Designing a nanobody against RecX

The target is the regulatory protein RecX from Cannabaceae, possibly a single domain of it. The site is a helical surface that combines exposed aromatic and aliphatic side chains with both positive and negative charges.

Target sequence: MENLINIKESSHGLSKLSMDRLFVQASKQWLRSRDAPKETRKTRIIRWLHYRGFSWDVISSIVKRLESSDPT

Starting binder, a nanobody of 120 residues: QVQLQESGGGLVQPGGSLRLSCTASESILLVPAIGWYRQISGKERELVARIRTLSSSIDYSDSVKGRFTITRDNTKNTVYLQMNSLKRGDTAVYYCNARASRGSGSYDIWGQGTQVTVSS

A model of the two together, with the target as the first chain:
């Protein structure tokens, strides 16, 4: 049961709930690139999140979380 | 927070070459821009070369264009500055710089600097 919610960052960042939902969306994008080199996968996620208007703070948090959840 | 460590500076004759390295404590893909500034004694720091993370576009100052080359190795979290055809006017402390973000703001992170001296 996928929840495709438009997630927008406020001037105070994202709530924990919004961050968790963003992580789920990012995880799906991450999985779709699993056959690419790790640095290419990271660049694609960073670009995708930046296009959606997220700050580098949020982008950094999501990418770090993706790496810790998929250490291979 | 990300920390930057420069190396590779030294004494070199005019016309010589050096390669500077800057190693980051975290992925260099996680900052908007990373590059090199230099400070001639008694003057303000000035841009030498900068690479932007998303576009991979590079800015060089006019004074080094054609002689210096910035590259990066994302797997080693390292940015390099290859300096060729060095001139006495290139003598300076060279600083690695990352343009980083916190919340809605941005800020600069600096390394400790490495001395490059061009002298015969």
């Amino acid at each position: 049961m996928e929840n495709l919610i438009n997630i927008k960052e406020s001037s105070h960042g994202l709530s924990k709930l919004s961050m968790d939902r963003l992580f789920v969306q990012a995880s799906k994008q991450w999985l779709r690139s699993r056959d690419a080199p790790k640095e290419t996968r990271k660049t694609r996620i960073i670009r995708w999140l930046h296009y959606r208007g997220f700050s580098w703070d949020v982008i950094s948090s999501i990418v770090k979380r993706l790496e810790s959840s998929d250490p291979t | 927070q990300v920390q930057l460590q420069e190396s590779g500076g030294g004494l070199v004759q005019p016309g010589g070459s050096l390669r500077l390295s800057c190693t980051a404590s975290e992925s260099i893909l996680l900052v908007p821009a990373i590059g090199w500034y230099r400070q001639i004694s008694g003057k303000e720091r000035e841009l030498v070369a900068r690479i932007r993370t998303l576009s991979s576009s590079i800015d060089y100052s006019d004074s080094v264009k054609g002689r210096f080359t910035i590259t990066r190795d994302n797997t080693k979290n390292t940015v390099y500055l290859q300096m060729n055809s060095l001139k006495r006017g290139d003598t300076a402390v060279y600083y690695c710089n990352a343009r980083a973000s916190r919340g809605s703001g941005s800020y600069d992170i600096w390394g400790q600097g490495t001395q490059v001296t061009v002298s015969s």

A computer model supplies every structure and every effect on binding described here, and nothing has been measured. Residues are numbered sequentially along each chain, without an antibody numbering scheme.

In the starting design, the binder's CDR1 loop places Leu29 against target Lys42 and Leu30 against Val63 and Lys64, while Glu26 forms a salt bridge with Lys64. Binder Pro32, Thr53 and Ser101, from CDR1, CDR2 and CDR3 respectively, gather around target Trp56. Binder Leu54 lies among target Ile46, Arg47, His50 and Trp56. The backbone of binder Gly103 hydrogen-bonds to target Asp57, and framework Asn74 touches target Glu39. This design is the first baseline, meaning the best so far, and each trial makes substitutions in the current baseline.

Trial 1. With R52E/L54I, both in CDR2, computed binding goes up. Binder position 52 has no persistent contact with the target as either arginine or glutamate. Ile54 keeps the leucine's backbone hydrogen bond to target Arg47 and its packing against His50 and Trp56, but loses the packing with Ile46 and Arg47, so the contacts do not explain the gain. The branched isoleucine may steady the loop, or the charge reversal may suit a site rich in lysine and arginine. Both substitutions enter the baseline.

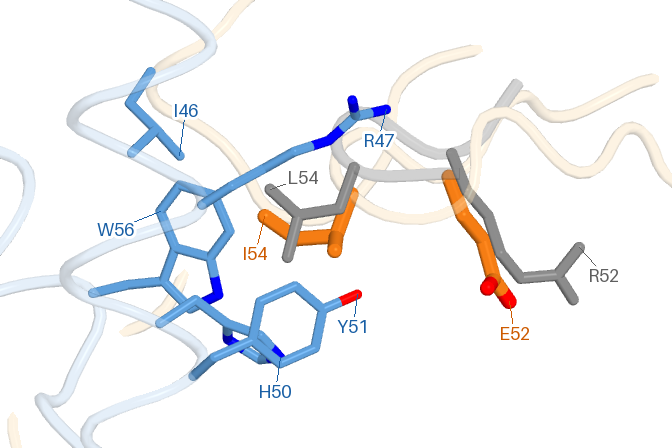
Binder substitutions L54I and R52E with target Ile46, Arg47, His50, Tyr51 and Trp56, showing old side chains in gray, new ones in orange and target residues in blue. Dashes in these pictures mark polar contacts in a single prediction; only those that persist from model to model count as bonds in the text.

Trial 2. The CDR1 pair S27D/L30E is predicted to bind much worse. In the baseline, binder Ser27 only grazes target Lys42, while Leu30 rests against Val63 and Lys64 and makes a backbone hydrogen bond to Ser60. The variant has no reliable placement on the target, so its contacts cannot be read. A plausible cost is putting a carboxylate, which prefers water, where leucine covered a nonpolar patch. The baseline stands.

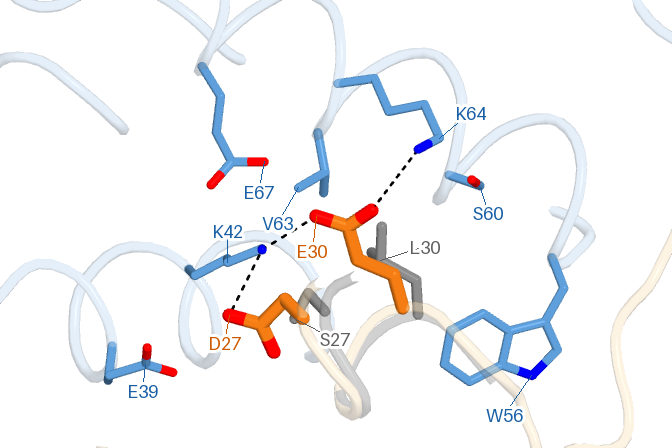
Binder L30E and S27D, shown with target Lys42, Ser60, Val63, Lys64 and Glu67.

Trial 3. I54R/R102S makes the modelled interaction much weaker, and no dependable complex emerges. Binder Ile54 had been lying against target His50 and Trp56, whereas Arg102 in CDR3 had only brushed Asp57. Arginine at 54 would bring a long, positive side chain close to target Arg47, a likely mismatch, although the loss of charge at 102 may also contribute. Neither substitution is kept.

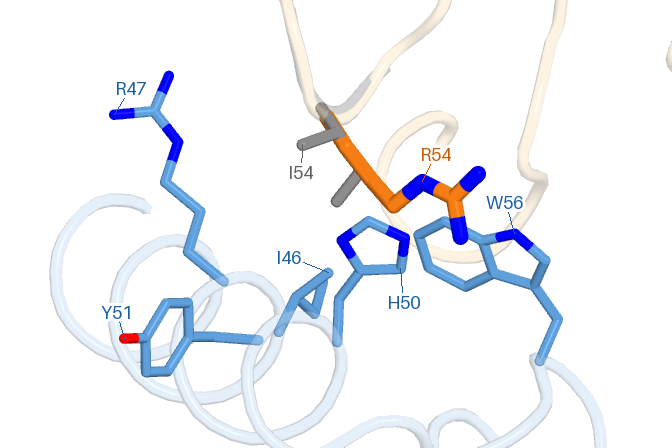
Binder I54R among target Ile46, Arg47, His50, Tyr51 and Trp56.

Trial 4. L29F/P32L, in CDR1, is computed to be strongly unfavorable. Binder Leu29 had leaned on target Lys42 and Pro32 on Trp56, and the model cannot position the variant with confidence. Both replacements are hydrophobic, but both are larger, and removing proline also frees a constrained backbone. Crowding or a change in loop shape could be responsible, and the pair is discarded.

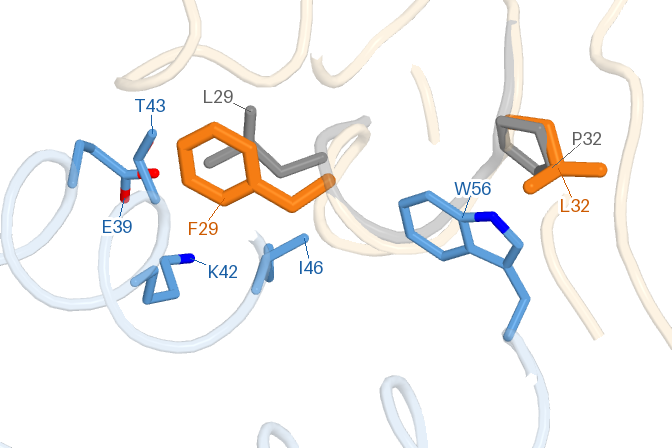
Binder L29F and P32L, overlaid on the earlier design's pose, with target Glu39, Lys42, Thr43, Ile46 and Trp56.

Trial 5. Computed binding goes down sharply with I54L/G105Y, leaving no trustworthy binding geometry. Leucine at binder position 54 was accommodated in the starting design, so suspicion falls more on position 105 in CDR3. Gly105 makes no lasting target contact, but glycine can adopt backbone angles that tyrosine cannot, and the loop may need that freedom. The baseline is unchanged.

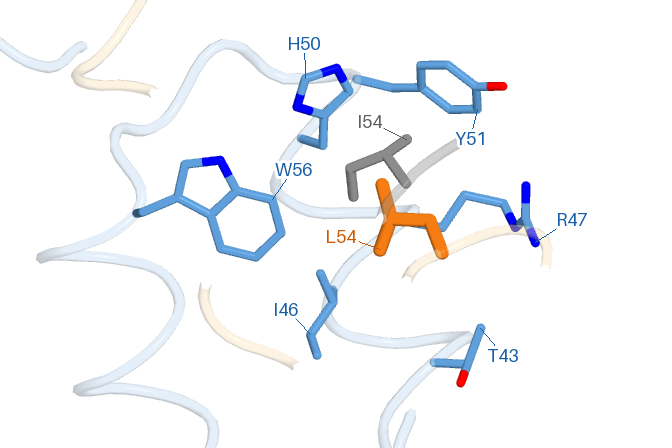
Binder I54L beside target Ile46, Arg47, His50, Tyr51 and Trp56.

Trial 6. With S27D/R102H, the modelled interaction gets stronger. Binder Asp27 turns the serine's glancing contact with target Lys42 into a salt bridge, though it also sits near the like charge of Glu67. His102 hydrogen-bonds to target Asp57, which the arginine hardly reached. Elsewhere, binder Leu30 gains packing with target Ile46 and Ser60, and binder Ser56 gains a hydrogen bond to Arg47. Either substitution could be driving the gain, and both join the baseline. Since Asp27 is acceptable here, L30E becomes the likelier cause of the loss in trial 2.

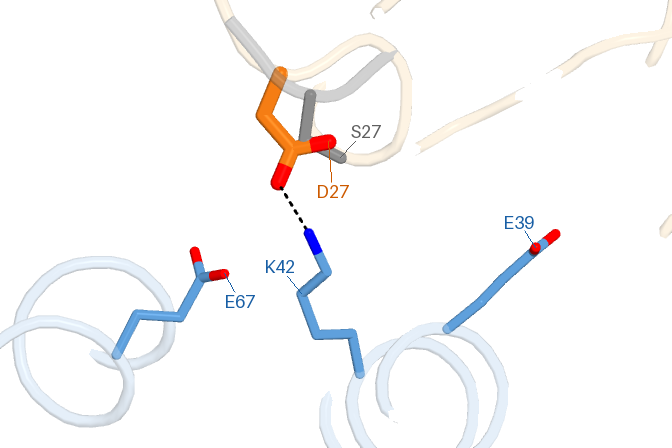
Binder S27D with target Glu39, Lys42 and Glu67.

Trial 7. The variant D27E/I54V is predicted to bind far worse, and its position on the target is uncertain. Each change amounts to a single methylene group. The longer glutamate may upset the salt bridge to target Lys42 or approach Glu67 too closely. The shorter valine may underfill the space where binder Ile54, in the current baseline, meets target Ile46, Arg47, His50, Tyr51 and Trp56. Even chemically conservative pairs can be costly, and this one is dropped.

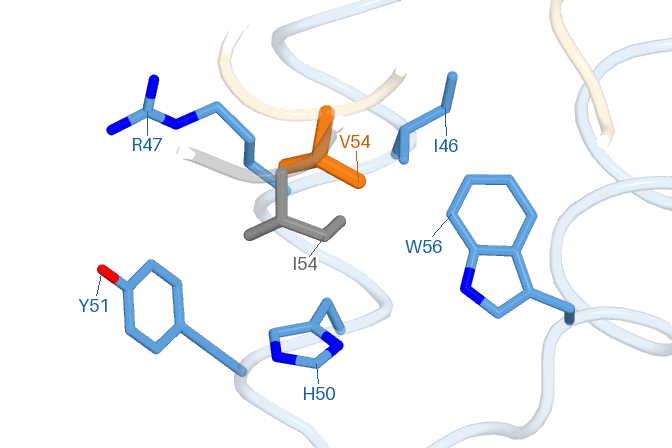
Binder I54V surrounded by target Ile46, Arg47, His50, Tyr51 and Trp56.

Trial 8. E26Q/S55T leaves computed binding about the same. Binder Glu26, which began with a salt bridge to target Lys64, only skims it in this baseline, and glutamine does likewise. Ser55 has a faint contact with target Arg47 that threonine does not maintain. Both positions appear peripheral, and the baseline keeps its residues.

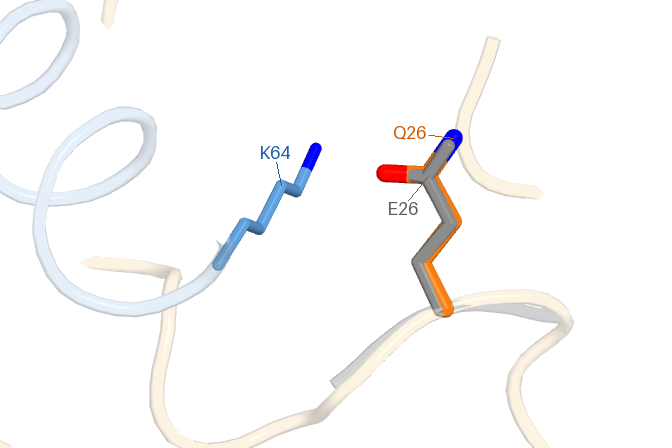
Binder E26Q and target Lys64.

Trial 9. For L29K/I54L, the modelled interaction gets much weaker. Binder Lys29 leaves the leucine's partner, target Lys42, to lie against Glu39 and Ile46 and hydrogen-bond to Thr43. Leu54 retains most of the isoleucine's contacts but loses Tyr51. Further away, the hydrogen bonds from binder Ser56 to target Arg47 and from His102 to Asp57 disappear, as does the contact between binder Ser101 and target Trp56. The new local contacts seem to come at the expense of the wider fit, so the pair is rejected.

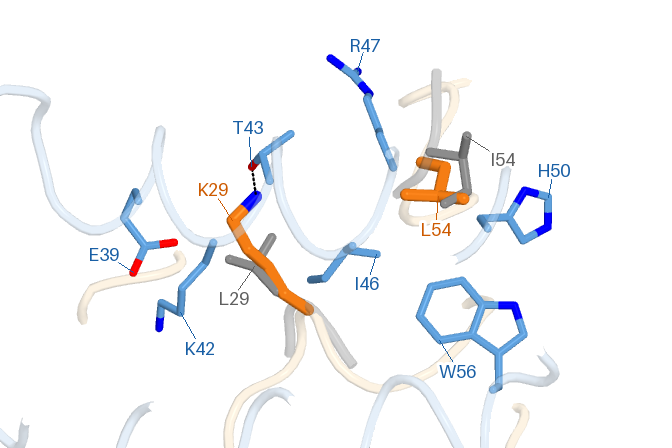
Binder I54L and L29K with target Glu39, Lys42, Thr43, Ile46, Arg47, His50 and Trp56.

Trial 10. L29H/L30F is computed to be favorable. Binder His29 keeps the contact with target Lys42, adds packing against Glu39 and Ile46, and hydrogen-bonds to Glu39. A compact polar ring plausibly suits this partly charged, partly nonpolar spot. Phe30 preserves the leucine's contacts with target Ile46, Ser60, Val63 and Lys64 and also reaches Ile59, suggesting fuller coverage of the hydrophobic patch. The hydrogen bond from binder His102 to target Asp57 is lost, yet the pair improves the prediction overall and is carried into the baseline.

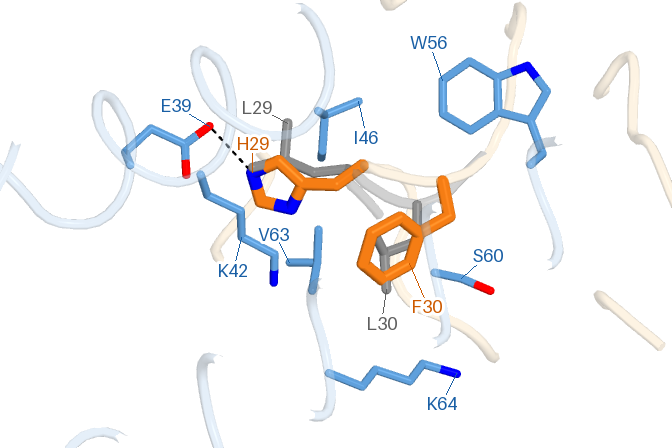
Binder L30F and L29H with target Glu39, Lys42, Ile46, Trp56, Ser60, Val63 and Lys64.

Trial 11. With S55Y/S56A in CDR2, predicted binding is essentially unchanged. Binder Tyr55, despite its size, makes no more than the serine's marginal contact with target Arg47, and Ala56 gives up the hydrogen bond to that residue. Binder His102 regains its hydrogen bond to target Asp57, while Ile54 loses touch with Tyr51. These shifts may offset one another, and the Ser56 hydrogen bond looks dispensable. The baseline stays in place.

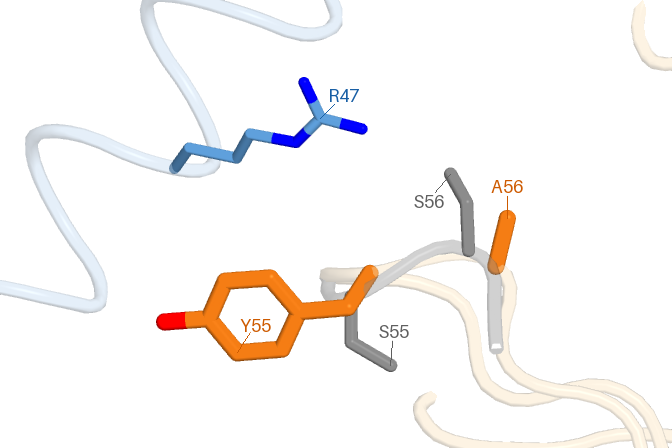
Binder S55Y and S56A with target Arg47.

Trial 12. Computed binding goes down steeply with I54Y/S101A, and the model finds no convincing arrangement for the complex. Binder Ile54 and Ser101 both contact target Trp56 in the baseline. Tyrosine may be too bulky for the space at 54, while alanine removes a hydroxyl that could help organize CDR3. Their effects cannot be separated, and neither is retained.

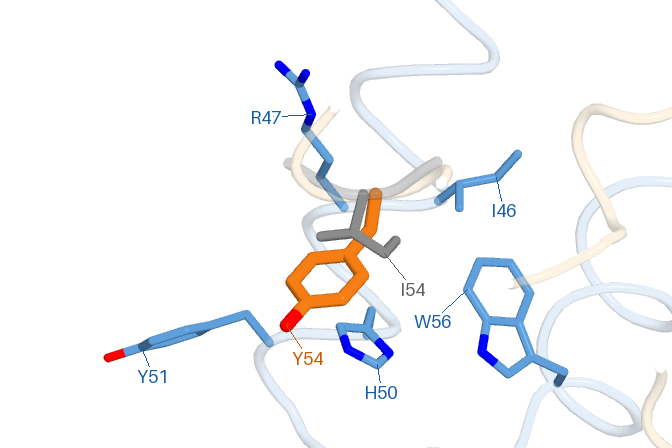
Binder I54Y with target Ile46, Arg47, His50, Tyr51 and Trp56.

Trial 13. H29F/S56W is predicted to bind much worse, with no reliable docking. Phenylalanine keeps a ring at binder position 29 but cannot reproduce the histidine's hydrogen bond to target Glu39. Tryptophan puts a very large side chain where binder Ser56 bonded to target Arg47. Given that alanine was tolerated there in trial 11, bulk is a more likely problem at 56 than the missing bond. The variant is set aside.

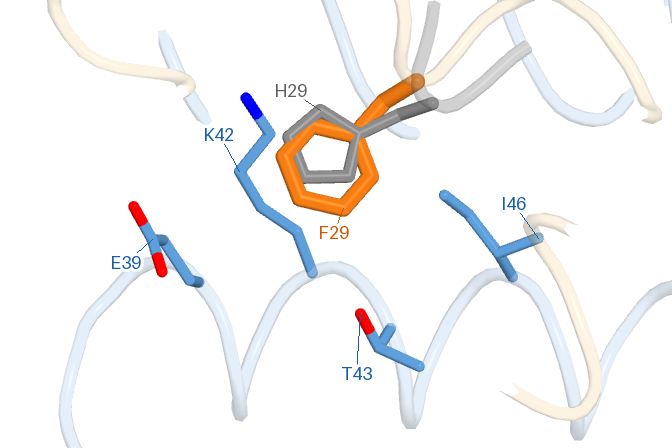
Binder H29F near target Glu39, Lys42, Thr43 and Ile46.

Trial 14. The combination P32W/S56V is computed to be highly unfavorable and yields no credible pose. Binder Pro32 fits against target Trp56, and a second indole may simply have no room there. Valine at binder position 56 adds branching and cannot offer a side-chain hydrogen bond to target Arg47. Both replacements of Pro32 have now accompanied large losses, though each came with another change. The baseline holds.

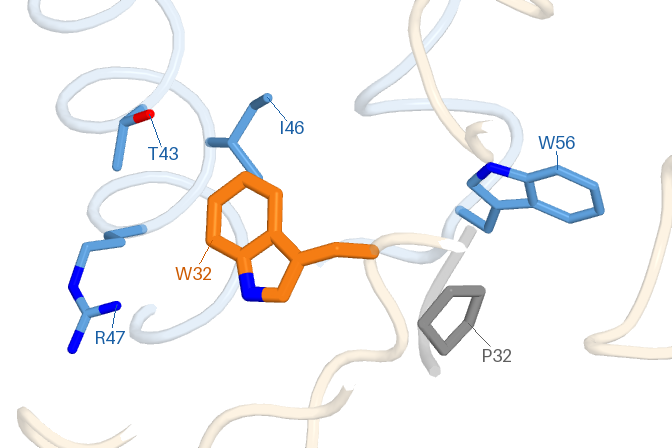
Binder P32W with target Thr43, Ile46, Arg47 and Trp56.

Trial 15. Under I54F/S101N, the modelled interaction gets far weaker, and the binder's placement becomes unreliable. As in trial 12, an aromatic ring replaces binder Ile54 while Ser101 changes on the same target residue, Trp56. The repeat suggests tight limits on shape around that tryptophan, without showing which binder position sets them. This pair is also discarded.

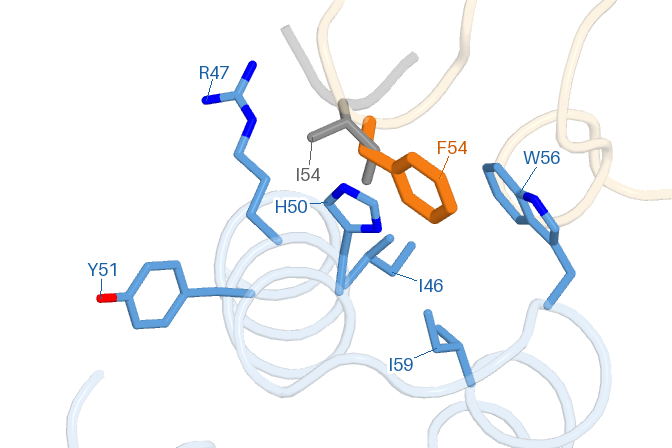
Binder I54F amid target Ile46, Arg47, His50, Tyr51, Trp56 and Ile59.

Trial 16. H29L/H102R sends computed binding down by a large margin, and no well-defined complex results. Binder His29 had supplied a hydrogen bond and packing at target Glu39, whereas His102 was only lightly touching Asp57, which points tentatively to position 29. Both substitutions restore starting residues, so a side chain that once fitted may no longer do so after its neighbors change. The baseline remains.

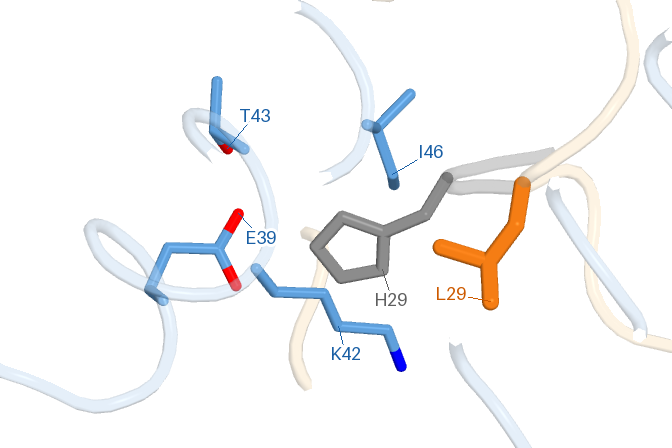
Binder H29L, superposed on the earlier design's pose, with target Glu39, Lys42, Thr43 and Ile46.

The best design overall comes from trial 10 and carries S27D/L29H/L30F/R52E/L54I/R102H. It is predicted to bind far better than the starting design, with moderate confidence in the modelled interface.

Final sequence: QVQLQESGGGLVQPGGSLRLSCTASEDIHFVPAIGWYRQISGKERELVARIETISSSIDYSDSVKGRFTITRDNTKNTVYLQMNSLKRGDTAVYYCNARASHGSGSYDIWGQGTQVTVSS

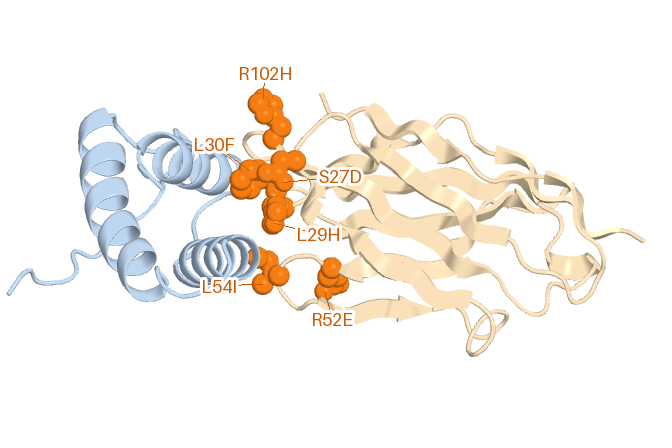
The whole final complex, with the target in pale blue, the binder in pale orange and side chains that differ from the start as orange spheres.

What the predictions favor for this target is a close hydrophobic fit bordered by well-placed polar groups, bearing in mind that every substitution was tried as part of a pair. In CDR1, they favor a short acid at binder position 27 for target Lys42, a histidine at 29 that can both pack and hydrogen-bond at Glu39, and a large nonpolar ring at 30 over Ile46, Ile59 and Val63. In CDR2, they favor isoleucine at 54, nestled among target Ile46, Arg47, His50, Tyr51 and Trp56, with its backbone bonded to Arg47. Target Trp56 is best met by the compact binder residues Pro32, Thr53 and Ser101, while binder Asn74 and the Gly103 backbone provide hydrogen bonds to target Glu39 and Asp57. Glu52 and His102 belong to the favored design without a firm structural explanation, and positions 26 and 55 appear more forgiving.

The predictions argue against an acid at binder position 30, lysine or phenylalanine at 29, and a charged, aromatic or shortened side chain at 54. They also counsel caution with added bulk at 32, 56 and 105, and with replacing Ser101.